Edits to a 74-residue minibinder against a putative acetyltransferase from Vibrio

Target sequence: MDTVITTLNDSDKDNVFDLLTDPGVMRFLGPRRALTLAEAEEWFESAQFEKDRFPFRCAKSGELVGFCGMKIIEGKRDFGYFIRKKFWGKGLAKQMCQLALSQLSRRYDLSTFHIFIAENNIASQKVAQSLGWVKQKPYQNDHESGHLYQIVQE

Starting binder sequence: MSERGEKFVRLLDIKIARYPEDAEMLRAVKDAYIAGDLEAAGRIIDEGIAKSKNADDYSAISHHIELELAKAAQ

A model of the two together, with the target as the first chain:
Amino acid sequence: MDTVITTLNDSDKDNVFDLLTDPGVMRFLGPRRALTLAEAEEWFESAQFEKDRFPFRCAKSGELVGFCGMKIIEGKRDFGYFIRKKFWGKGLAKQMCQLALSQLSRRYDLSTFHIFIAENNIASQKVAQSLGWVKQKPYQNDHESGHLYQIVQE
Amino acid sequence: MSERGEKFVRLLDIKIARYPEDAEMLRAVKDAYIAGDLEAAGRIIDEGIAKSKNADDYSAISHHIELELAKAAQ
Repeated sequence: MDTVITTLNDSDKDNVFDLLTDPGVMRFLGPRRALTLAEAEEWFESAQFEKDRFPFRCAKSGELVGFCGMKIIEGKRDFGYFIRKKFWGKGLAKQMCQLALSQLSRRYDLSTFHIFIAENNIASQKVAQSLGWVKQKPYQNDHESGHLYQIVQE
Repeated sequence: MSERGEKFVRLLDIKIARYPEDAEMLRAVKDAYIAGDLEAAGRIIDEGIAKSKNADDYSAISHHIELELAKAAQ
């Protein structure tokens, strides 16, 4: 299954809500809980103007898959991804990271990106390993313990 | 105003409600934008970013105004 970077539009709103109100999706992201509908609405309005975080579609169906990219959080270039549960287990996280980082490398030194992965987020650790990211020292954020990862580009 | 412009004004209203400590500055950005004074809107948001502890959350606002300024210069 293939995915492509796209532009968000109003017809994507229900699928963005599907993503953000799913506690399984949000387990390791943001507040570590499903967003309320009001919170998801505000997120959707902001997402239409984000510079460095990209929406992704299924190449075949055109359906919104999720988001991947970078946002400045507390002065850090925080990199991450969200995938709707129906698209899990299809190799899309690796593809999305590769496509997003290809775009971002035009403006940023990718080795400066802040990539935190929680200790019990096994799926994301496997994606990081498949991308050749280097596991760094242990790190504690406000929510949980895990490790930082560093992108190494040649 | 365009549909995209109306969405941008709504984004500004969301940020005004979220960050009351920056509301005076954000209302000034909104008023300049609605008036079509993109150069003033850009100056106000850039000065606000330089002073605000919430500056990270305003990058999308600054970026949109930059894009519209670039289009107007074409």

All structures and outcomes below were computed by structure prediction, and none was confirmed by experiment.

The K7->Y mutant was predicted to lose much of its affinity relative to the starting design, the first incumbent. In binder helix 1, K7 had formed a salt bridge with target D10, hydrogen-bonded to Q48 and lain against F49. The mutant could not be placed reliably on the target. Tyrosine is uncharged and bulky, so it probably forfeited the attraction to D10 and may also have fitted poorly.

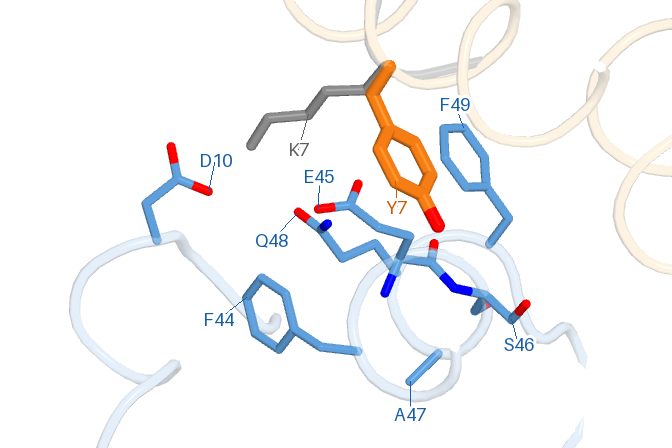
K7->Y laid onto the earlier design's pose near target D10, Q48 and F49, with the old side chain gray, the new one orange and target residues blue. The close-ups each come from a single predicted structure, whose polar contacts are dashed; the text counts only contacts that most of the models share.

With K15->E, the complex was expected to form far less readily. Binder K15, in helix 1, had only grazed target S46, and the glutamate made no lasting contact. So small a change in contacts did not explain the result, but a charge reversal near target E42 and E45 plausibly introduced repulsion.

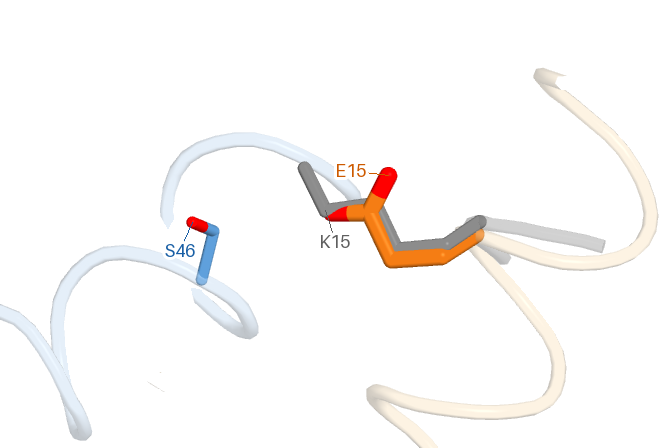
K15->E beside target S46.

For modelled binding, F8->I was strongly detrimental. The ring of binder F8, in helix 1, had rested against target F49, and with isoleucine the binding mode became uncertain. A smaller, beta-branched side chain presumably could not replace the broad contact between aromatic rings.

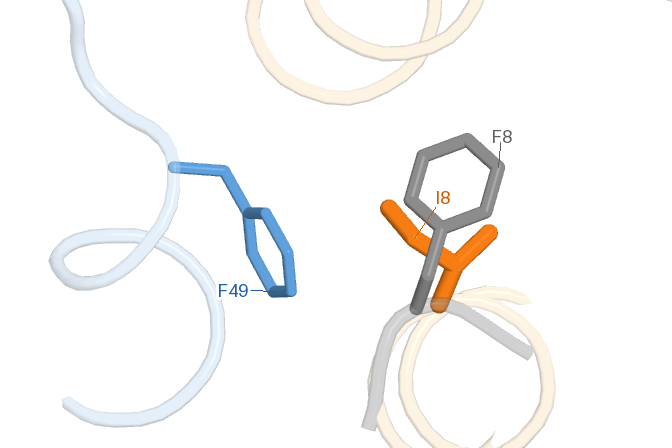
F8->I beside target F49.

Upon L11->P, predicted affinity decreased sharply. Binder L11 had nestled against target S46 and F49 from the middle of helix 1, and no dependable arrangement emerged for the mutant. Proline lacks the amide hydrogen needed for helical hydrogen bonding, so the edit probably distorted the helix as well as removing nonpolar surface.

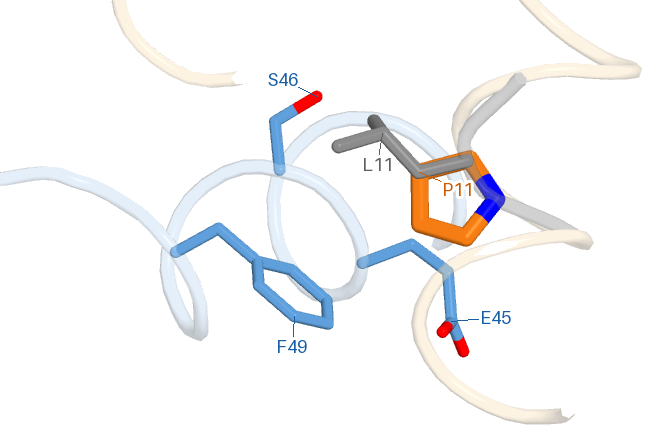
L11->P laid onto the earlier design's pose near target E45, S46 and F49.

As a result of L11->Y + R18->N, a great deal of predicted affinity was lost. In the incumbent, binder L11 met target S46 and F49, while binder R18, further along helix 1, formed a salt bridge with target E42. The mutant's position on the target was unresolved. Tyrosine may have crowded a space suited to leucine, and asparagine could not supply the charge, but these effects were not separable.

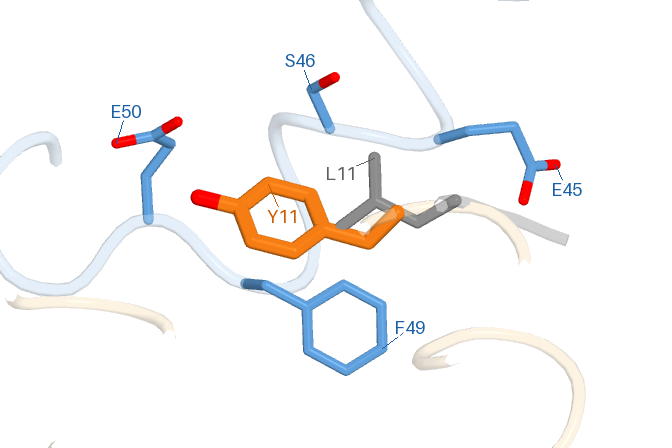
L11->Y among target E45, S46, F49 and E50.

The F8->L mutant lost heavily in computed affinity. Binder L8 still lay against target F49, as the phenylalanine had, so the contacts alone did not account for the loss. Since leucine and isoleucine both fared badly, the position appeared to need the size or flat face of an aromatic ring, beyond simple hydrophobicity.

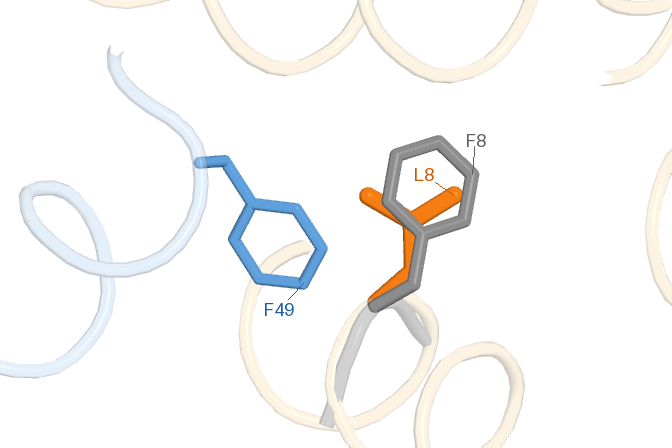
F8->L beside target F49.

When the binder carried F8->P + I14->T, its complex was predicted to form much less readily. Binder F8 had adjoined target F49, and binder I14, also in helix 1, had lain along target E42 and E45. No trustworthy pose was obtained. Losing the ring and putting proline in the helix could have sufficed, leaving the effect of the smaller, more polar threonine unknown.

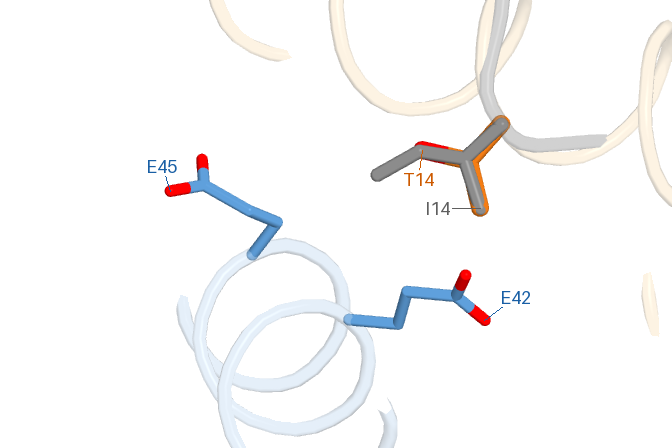
I14->T laid onto the earlier design's pose near target E42 and E45.

For predicted binding, D56->F + H64->W was highly detrimental. Both edits lay in binder helix 4, where D56 had touched target I72 and hydrogen-bonded to the backbone of E74, and H64 had bordered target F49. The mutant did not dock convincingly. A phenylalanine side chain cannot make that hydrogen bond, and tryptophan may have been too large beside F49; either could have been responsible.

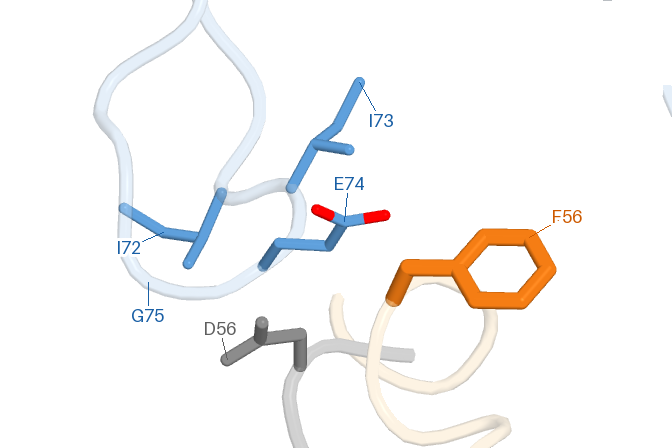
D56->F near target I72, I73, E74 and G75.

After R4->F + I14->A, modelled affinity decreased steeply. Binder R4, near the start of helix 1, had hydrogen-bonded to the backbone of target Q48 and leaned on F49, while binder I14 had covered part of target E42 and E45. The mutant's placement was again doubtful. Phenylalanine removed a side-chain hydrogen-bond donor and alanine removed bulk, and both may have contributed.

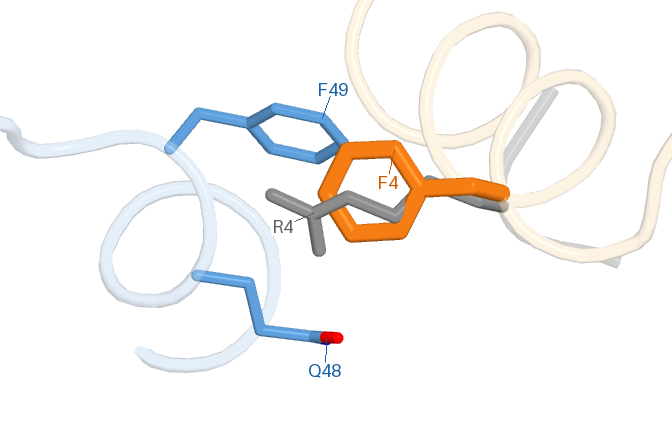
R4->F near target Q48 and F49.

As a result of K15->L + D56->I, predicted affinity was lost. Binder L15 settled against target E42, whereas the lysine had only brushed S46, and binder A60 gained contact with target E50. Binder I56, however, kept neither the aspartate's contact with target I72 nor its hydrogen bond to the E74 backbone. The new contacts apparently did not offset losing that anchor, the lysine's charge, or both.

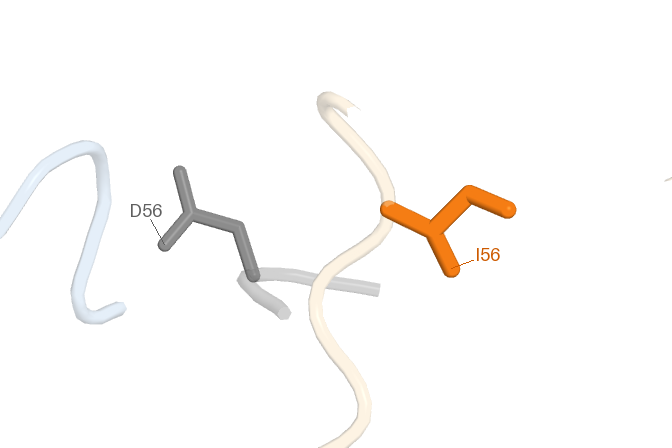
D56->I, with the old binder laid onto the new pose and no target residue close enough to be drawn.

The D56->Q + H63->E mutant also lost affinity in the prediction. Binder Q56 merely skimmed target I72 and G75, without the hydrogen bond to the E74 backbone, suggesting that a longer polar side chain did not reproduce the aspartate's geometry. Binder E63, in helix 4, stayed against target K51 as the histidine had, but formed no salt bridge despite the opposite charges. Neither edit could be blamed alone.

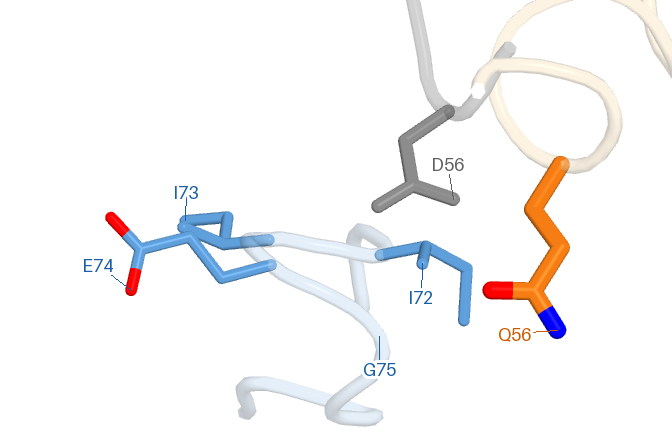
D56->Q near target I72, I73, E74 and G75.

With R10->A, the complex was expected to form less readily. Binder R10, in helix 1, had formed a salt bridge with target E45, whereas alanine made no persistent contact. Binder D56 picked up contact with target I73, evidently without compensating. This single edit suggested that positive charge facing E45 was useful.

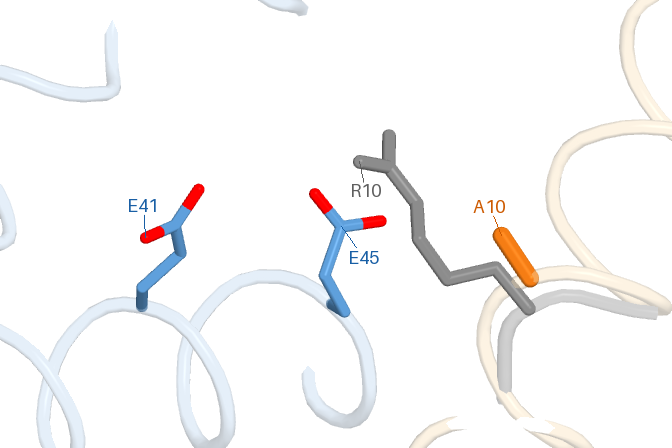
R10->A near target E41 and E45.

For computed binding, R10->N + I14->H was detrimental. Binder N10 only just reached target E45, with no salt bridge, and binder H14 retained the isoleucine's contact with E45 but not with E42. The loss was consistent with a need for positive charge there, although poorer coverage of E42 may have added to it.

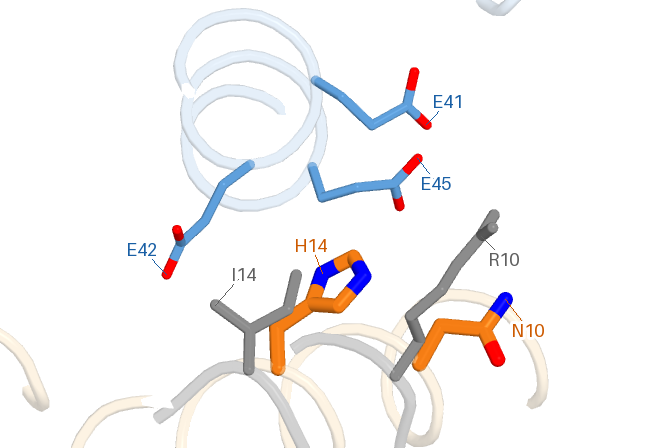
R10->N + I14->H near target E41, E42 and E45.

Upon K7->R + R18->E, predicted affinity decreased. Binder R7 kept the salt bridge to target D10, extended another to E45 and lay against Q48 and F49, though the lysine's hydrogen bond to Q48 was gone. Binder E18 lost the arginine's salt bridge to target E42 and found no stable partner. Placing an acid near E42 seemed the likelier cause of the decline.

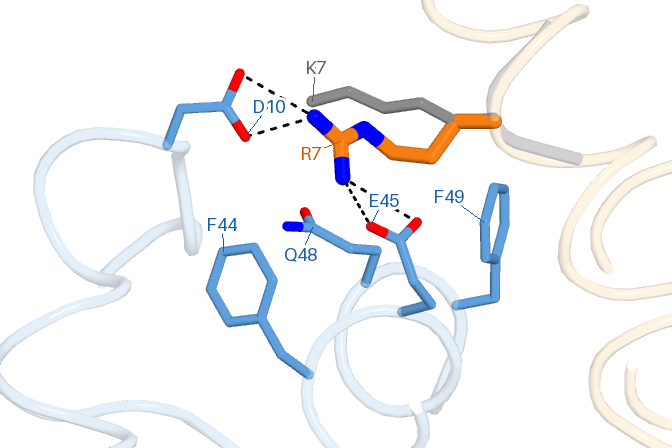
K7->R among target D10, E45, Q48 and F49.

As a result of K7->R + L67->Y, predicted affinity was gained, and this mutant became the incumbent. Binder R7 again bridged target D10 and E45 and lay along Q48 and F49, this time with R18 intact. Position 67, in binder helix 4, had no consistent target contact as either leucine or tyrosine. Elsewhere, binder S59 gained a hydrogen bond to target E50, binder D56 met target I73, and binder A60 met target S46. Binder E3 also no longer sat close to the like charge of target D10. Arginine's broad guanidinium group plausibly suited the neighboring acids, but neither edit was tested alone, and tyrosine may have acted indirectly.

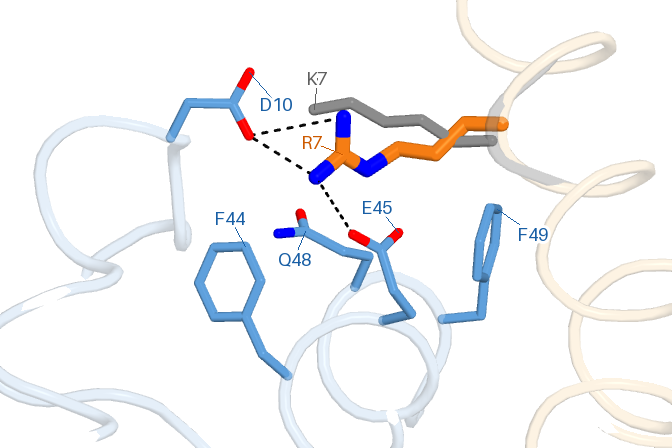
K7->R near target D10, F44, E45, Q48 and F49.

The D57->N mutant, built on that incumbent, gained greatly in predicted affinity and replaced it. In binder helix 4, D57 had made no sustained target contact, and the asparagine only grazed target E42. The larger changes were elsewhere: binder K15 now lay against E42 and formed a salt bridge with it, and binder Y19, in a loop, hydrogen-bonded to it. Removing a negative charge while keeping nearly the same shape probably relieved repulsion and let these residues close around the glutamate.

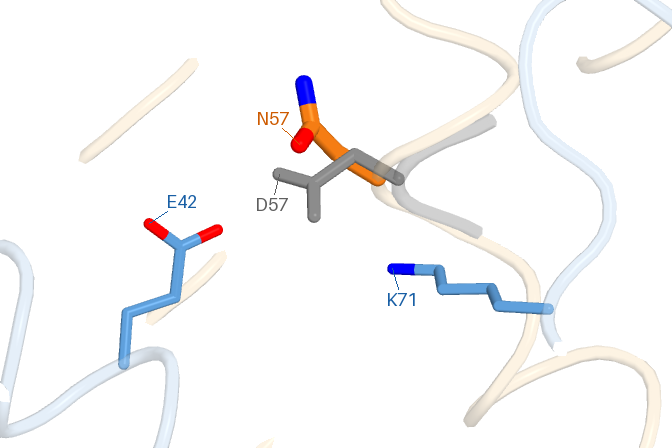
D57->N near target E42 and K71.

The best design overall thus carried K7->R + D57->N + L67->Y. It was predicted to bind far better than the starting design, with a confidently modelled interface.

Final binder sequence: MSERGERFVRLLDIKIARYPEDAEMLRAVKDAYIAGDLEAAGRIIDEGIAKSKNADNYSAISHHIEYELAKAAQ

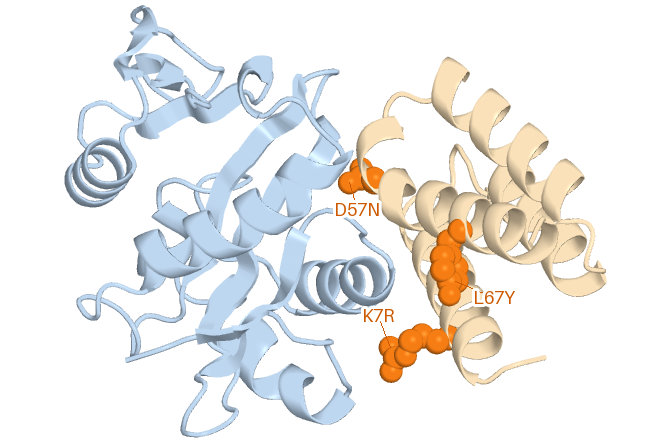
The whole final complex, with the target pale blue, the binder pale orange and the side chains that differ from the start as orange spheres.

Taken together, the predictions favored a binder that enclosed target F49 and met the surrounding acids with positive or neutral groups. Binder R4, R7, F8, L11, A60 and H64 surrounded F49. An aromatic ring was preferred at position 8, and leucine at position 11 outperformed the proline and tyrosine mutants, the latter carrying a second edit. Binder R7 paired with target D10 and E45, and binder K15 and R18 with target E42, supported by nonpolar I14, the hydroxyl of Y19 and a neutral N57. Binder R10 was useful in the starting design, although its salt bridge to E45 was absent from the final model.

Polar anchors completed the modelled interface: binder R4 to the backbone of target Q48, binder D56 to the backbone of target E74, and binder S59 and H63 to target E50. Every mutant that replaced R4, I14, R18, D56, H63 or H64 fared worse, but each carried another edit, so the case for those residues was less direct. The predictions disfavored proline in helix 1, aliphatic replacements for F8, tyrosine at position 7, and acidic side chains near target E42, even at positions that made little direct contact.